# Tuning a minibinder against a DUF6630 protein

The starting design is a 64-residue minibinder that lays two helices against its target, a DUF6630 domain-containing protein from Bacillota.

Target sequence: MTEEEIVPIIFKKSDEIEAILNYSESASIYTSILKYGLSTKNFLYVDFKGEENYEITNYILDYEFSHQLELASLDELEDLDTFEYEVLPEKIKEVNKVLSTKGFGLFSYPTEGDFYALFIAKLEDKAKLLQVELLEDEYIPYKERFIQYFS

Starting binder: MSELEKMEAELEAKIKEVAEMIEEILESGELSEEEKKEKIDFLLEFIVIQIQLFLLRLKKIEQQ

Predicted starting complex, target first:
């Protein structure tokens, strides 16, 4: 599984896939994916301190709208909105309890920064997503070089 | 921008986006009446959820 092979798993539109794969003439695939995902809001930016103003449930709704899916009920969205947490992985685990019942998950893309870059993808692709080393720097802790799934 | 102002702006933007999509569906010459109904029903259900969440969040703000 190569870096290029996860692009169509994360991004659905062929023009997006081509833009990312062709963008990298002077940049790594890691950088191209991160920049494109954040700039287009395919990735949700969340500060290490946590979300503001229901960013995660709004992201779930936007994903449902964009893909004509139903991933979370109103009651589940309300429960997620009121869930109190100290660190973002706690919230992500709660989201994954909801999404996993529909075969989806909320994943964290490696950033090297003081923020998370989150995206939704099918759980059938989890093994493919988690095995790709996106950051090849010996000074980065091993786990932080990969996409992570908190459950 | 206050939490309420952000919430109002996001709801207004989503309602506007949905309204534009419904107009395009109604004007389509390619979709059957059944397909138009199915697509519009999805969009209307989506808006109902958006409004219901807005009201629940508004209640939470009023309790703070």
């Amino acid at each position: 599984m190569t870096e290029e092979e996860i692009v169509p798993i994360i991004f659905k539109k062929s023009d997006e896939i081509e833009a990312i794969l062709n963008y990298s003439e002077s940049a790594s695939i890691y950088t191209s994916i991160l920049k494109y995902g954040l700039s287009t809001k395919n990735f949700l930016y969340v500060d290490f301190k946590g979300e503001e103003n229901y960013e995660i449930t709004n992201y779930i709704l936007d994903y449902e709208f964009s893909h004509q899916l139903e991933l979370a009920s109103l009651d589940e969205l309300e429960d997620l909105d009121t869930f109190e947490y100290e660190v973002l992985p706690e919230k992500i685990k709660e989201v994954n309890k909801v999404l996993s019942t529909k075969g989806f998950g909320l994943f964290s893309y490696p950033t090297e920064g003081d923020f998370y870059a989150l995206f939704i993808a099918k759980l059938e692709d989890k093994a493919k997503l988690l095995q790709v080393e996106l950051l090849e720097d010996e000074y980065i802790p091993y786990k932080e070089r990969f996409i992570q799934y908190f459950s | 921008m206050s939490e309420l102002e952000k919430m109002e702006a996001e709801l207004e933007a989503k309602i506007k986006e949905v309204a534009e999509m419904i107009e395009e569906i109604l004007e389509s010459g390619e979709l059957s009446e059944e397909e138009k109904k199915e697509k519009i029903d999805f969009l209307l259900e989506f808006i109902v959820i958006q409004i219901q969440l807005f009201l629940l969040r508004l209640k939470k703000i009023e309790q703070q």

The binder's Glu17, Val18 and Met21 (first helix) and Leu43 and Phe46 (second helix) surround target Phe65. Nearby, binder Lys14 pairs with target Asp62. Further along, the second helix covers target Leu74 and Leu77 and extends Arg57 into a polar patch.

All structures and binding outcomes here are predicted, not measured. Each mutant is built from, and compared with, the best design so far, called the baseline.

## 1. Is the K6E, R57K mutant a worse binder than the baseline?

Yes, it is predicted to be far worse. Binder Lys6 only grazes target Asn53, but Arg57 touches target Tyr54, hydrogen-bonds to Thr57 and Asn58, and forms a salt bridge with Asp81. The mutant cannot be placed reliably. Lysine probably cannot reproduce arginine's network, though K6E may contribute.

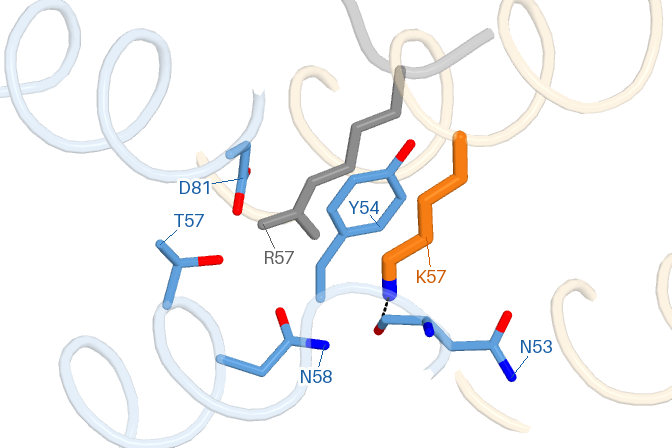
R57K, with the old side chain gray, the new one orange, and target Asn53, Tyr54, Thr57, Asn58 and Asp81 blue. In every panel, a dashed line is a polar contact in that particular model; the text goes by what most predictions agree on, which may be fewer bonds.

## 2. What happens to binding with K14R?

Predicted binding improves, and K14R enters the baseline. Arginine keeps lysine's salt bridge to target Asp62 and also meets Phe65, perhaps because its flat charged end suits an aromatic neighbor. Binder Phe42 gains contact with target Leu69.

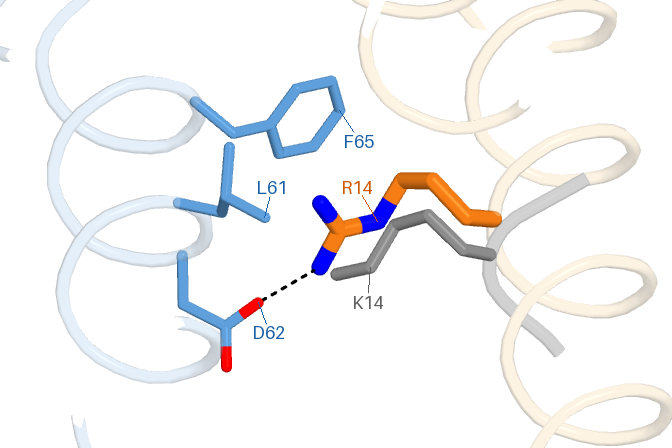
K14R beside target Leu61, Asp62 and Phe65.

## 3. How do R14Y and K60E rate together?

Very harmful, the prediction says. Tyrosine still touches target Phe65 but trades the Asp62 salt bridge for a hydrogen bond. Binder Glu60 loses lysine's contact with target Thr82. Both changes remove positive charge facing an acidic surface, a plausible cost.

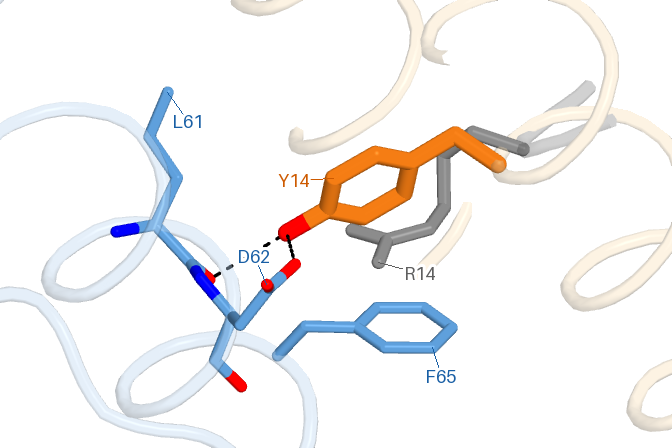
R14Y beside target Leu61, Asp62 and Phe65.

## 4. Does F42G bind less well than the baseline?

Yes, predicted binding falls sharply. Binder Phe42 rests against target loop residues Gln68 and Leu69, while glycine makes no lasting contact and may also loosen the helix. A new hydrogen bond from binder Glu10 to target Asn58 apparently cannot compensate.

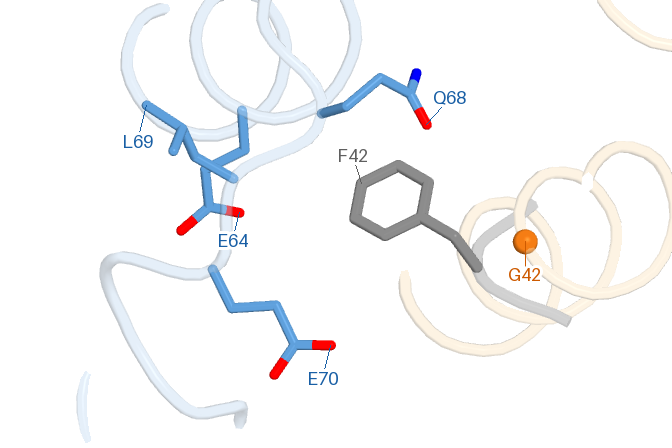
F42G near target Glu64, Gln68, Leu69 and Glu70.

## 5. What does V18Y do to binding?

It gets much weaker in the prediction. Both side chains touch target Phe65, but with tyrosine, binder Arg14 loses that ring and binder Phe42 loses target Leu69. The extra bulk may crowd a closely fitted cluster.

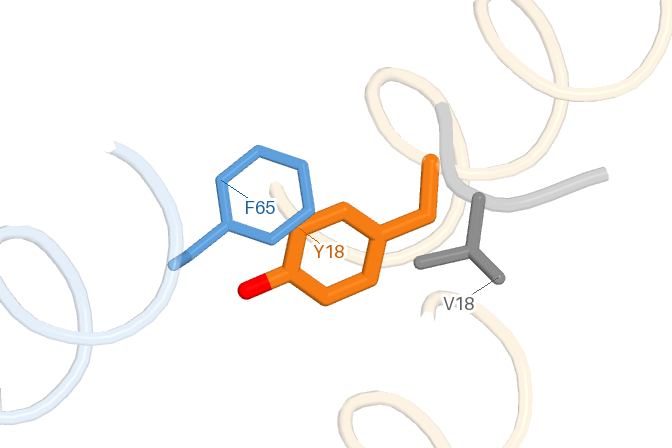
V18Y beside target Phe65.

## 6. How should we rate M7L with I49L?

Beneficial, by the prediction, and both join the baseline. Binder Leu7 reaches target Tyr54, where methionine has no stable contact. Binder Leu49 settles against target Leu74 and Leu77, which isoleucine only skims. Either hydrophobic gain could be responsible. Meanwhile, binder Arg14 trades target Phe65 for a hydrogen bond to the Asn58 backbone.

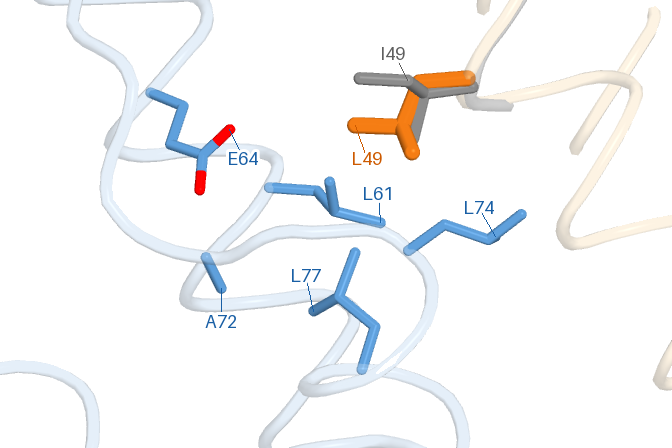
I49L near target Leu61, Leu74 and Leu77.

## 7. Is L56K worse at binding than the baseline?

No, it is predicted to be about equivalent, and the baseline keeps leucine. Lysine preserves the contacts with target Leu74 and Glu78 and adds a salt bridge to the latter. That attraction may merely offset the cost of drawing charges away from water.

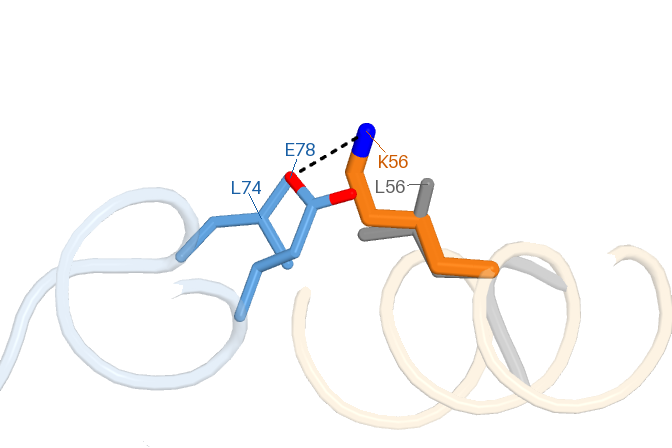
L56K beside target Leu74 and Glu78.

## 8. What happens if we go with F46V?

Modelled binding gets much weaker. Binder Phe46 spans target Leu61 and Phe65, whereas valine reaches only Phe65. Binder Leu49 picks up target Leu61, but the missing ring probably leaves the center poorly filled.

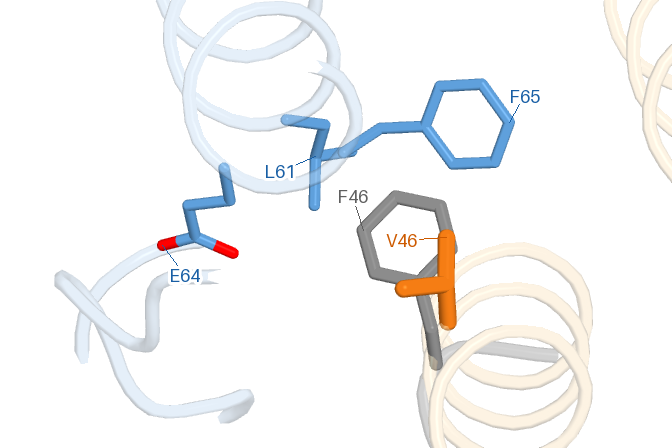
F46V near target Leu61, Glu64 and Phe65.

## 9. How do K6Q, F46L and R57N rate as a set?

Very harmful in the prediction, with no dependable bound arrangement. Asparagine is short and neutral, so it cannot replace arginine's salt bridge to target Asp81. Leucine removes the ring beside target Leu61 and Phe65. These seem likelier causes than disturbing binder Lys6's faint contact, but none is tested alone.

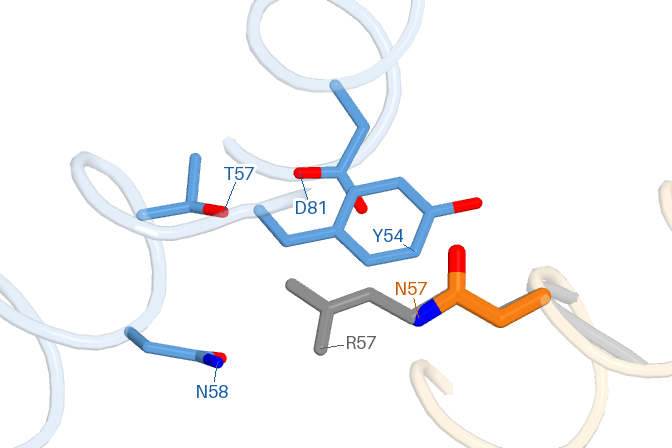
R57N overlaid on the baseline pose, near target Tyr54, Thr57, Asn58 and Asp81.

## 10. Is the E17N, F42L, L53F mutant worse than the baseline?

Yes, its predicted binding is far worse, and its placement is uncertain. In the baseline, binder Glu17 touches target Phe65, binder Phe42 covers the target loop from Gln68 to Glu70, and binder Leu53 meets target Leu74 and Leu77. With three patches altered, the cause is unresolved.

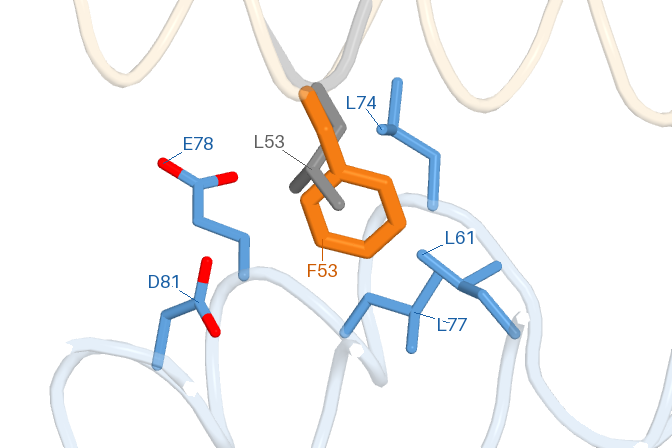
L53F overlaid on the baseline pose, near target Leu74, Leu77 and Glu78.

## 11. Where does binding go with F46Y and L56H?

It is expected to weaken greatly. Tyrosine retains target Leu61 and Phe65, while histidine keeps target Glu78 but loses Leu74. Other contacts shift in both directions. Burying a hydroxyl or giving up leucine's hydrophobic contact could each be costly.

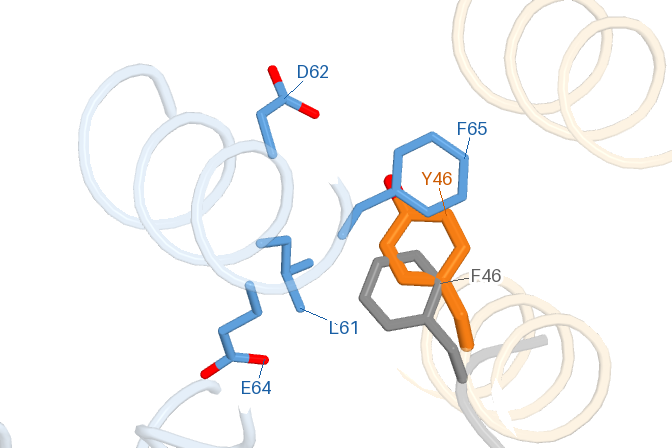
F46Y near target Leu61, Asp62, Glu64 and Phe65.

## 12. How does K6Y rate as a change?

Harmful, according to the prediction. Tyrosine lies against target Asn53, which lysine only brushes, and binder Glu45 no longer sits near the similarly charged target Glu70. Both look helpful, so the contacts do not explain the result.

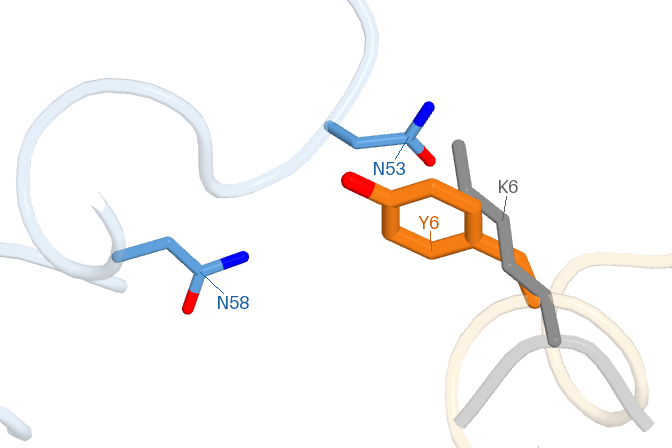
K6Y near target Asn53 and Asn58.

## 13. Do K39Y, F42L and K60L make a worse binder?

Yes, a far worse one by prediction, and no convincing complex emerges. In the baseline, binder Lys39 hydrogen-bonds to target Gln68, binder Phe42 covers that same loop, and binder Lys60 skims target Tyr54 and Asp81. F42L is a suspect, given the F42G result, but again it comes with other changes.

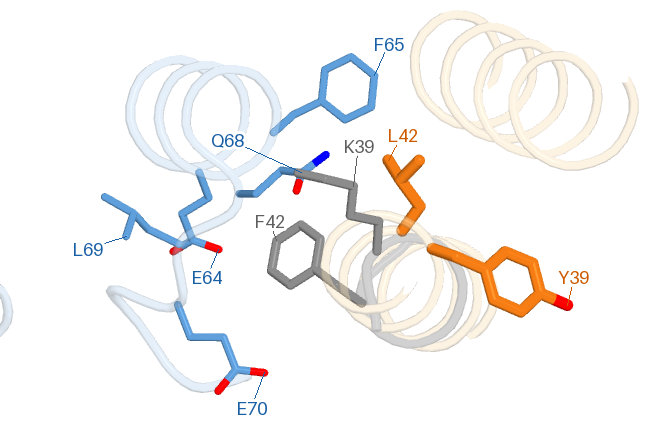
F42L and K39Y overlaid on the baseline pose, near target Gln68, Leu69 and Glu70.

## 14. What happens to binding with L56E?

It is predicted to weaken. Glutamate gives up leucine's contact with target Leu74 and puts a negative charge beside Glu78. Since lysine is tolerated here, repulsion is a reasonable explanation, perhaps along with the lost packing.

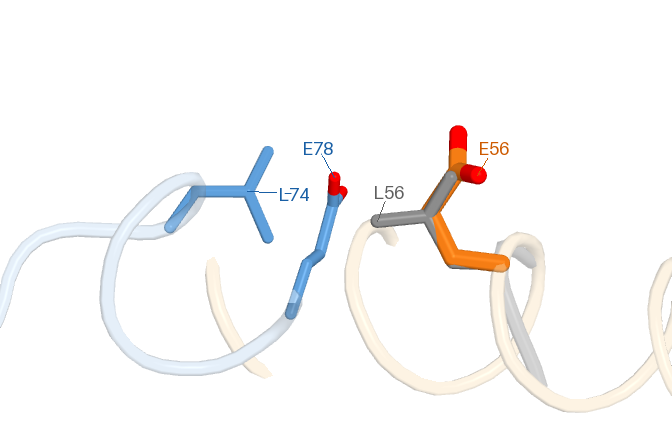
L56E beside target Leu74 and Glu78.

## 15. How does the pair K39T and Q52F rate?

Strongly harmful to computed binding. Threonine loses lysine's hydrogen bond to target Gln68 and hardly reaches it. Binder Phe52 touches target Leu74 just as glutamine does, adding bulk but no new partner. Either change could be responsible.

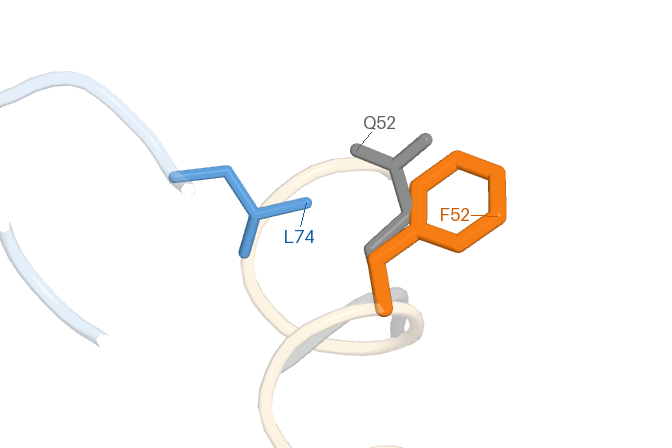
Q52F beside target Leu74.

## 16. Is the K6R, K39I, E45R mutant worse than the baseline?

No, it is predicted to bind better, and all three changes carry forward. Binder Arg6 turns a glancing touch on target Asn53 into close contact and a hydrogen bond. Binder Ile39 leans on target Gln68 in place of lysine's hydrogen bond. E45R replaces a like-charge encounter with target Glu70 with a salt bridge.

Binder Arg14 and Phe42 also gain contact with target Phe65. The charge reversal is an appealing explanation, but no mutant isolates it.

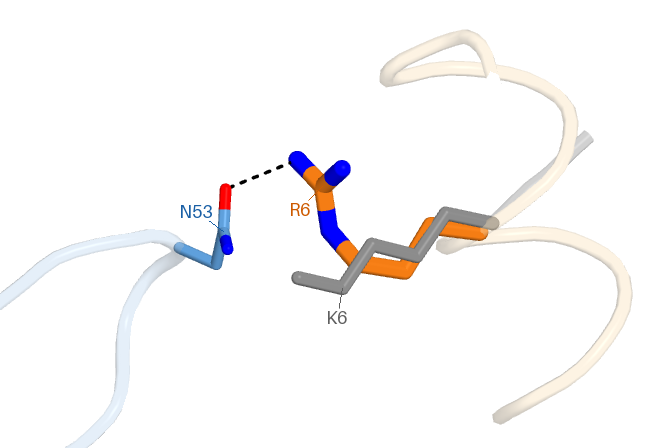
K6R beside target Asn53.

## 17. What happens with M21R, L43I and L56V?

Predicted binding gets much weaker, with no trustworthy placement. In the baseline, binder Met21 and Leu43 flank target Phe65, and binder Leu56 meets target Leu74 and Glu78. Arginine brings charge to a hydrophobic cluster, while isoleucine and valine branch near the backbone and may suit the helix less well. Any of these could matter.

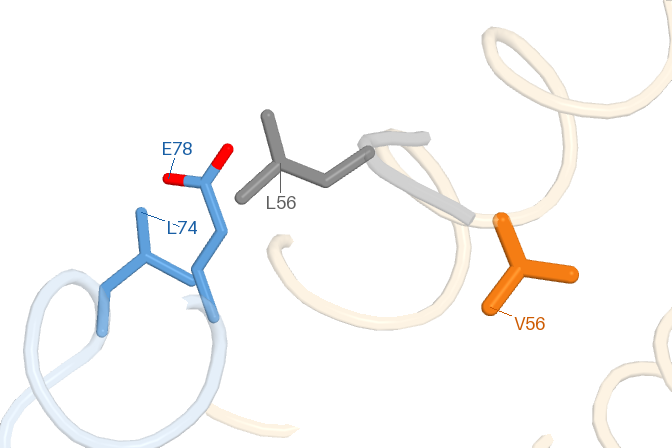
L56V overlaid on the baseline pose, near target Leu74 and Glu78.

## What this target wants from a binder

The best design is mutant 16, which carries K6R, M7L, K14R, K39I, E45R and I49L. It is predicted to bind far better than the start, with a confidently modelled interface.

Final binder: MSELERLEAELEARIKEVAEMIEEILESGELSEEEKKEIIDFLLRFIVLQIQLFLLRLKKIEQQ

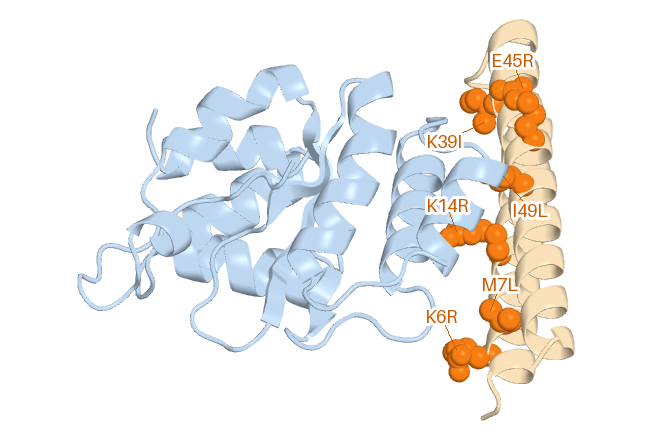
The final complex, with the target pale blue, the binder pale orange and side chains that differ from the start as orange spheres.

The predictions favor a closely fitted hydrophobic center around target Phe65, built from binder Val18, Met21, Leu43 and phenylalanines at 42 and 46. Binder leucines at 49, 53 and 56 cover the target's Leu74 and Leu77 patch, though 56 also tolerates lysine. Toward the edges, binder Leu7 meets target Tyr54 and binder Ile39 meets target Gln68.

Around this center, they favor positive charge: binder Arg14, Arg45 and Arg57 pair with target Asp62, Glu70 and Asp81, respectively, and binder Arg6 hydrogen-bonds to target Asn53. Among the retained changes, only K14R is tested alone.

On the binder, the predictions argue against removing the rings at 42 or 46, placing tyrosine at 6 or 18, or putting an acid at 56. Replacing Arg14 or Arg57 also looks risky, although that evidence comes largely from combined changes.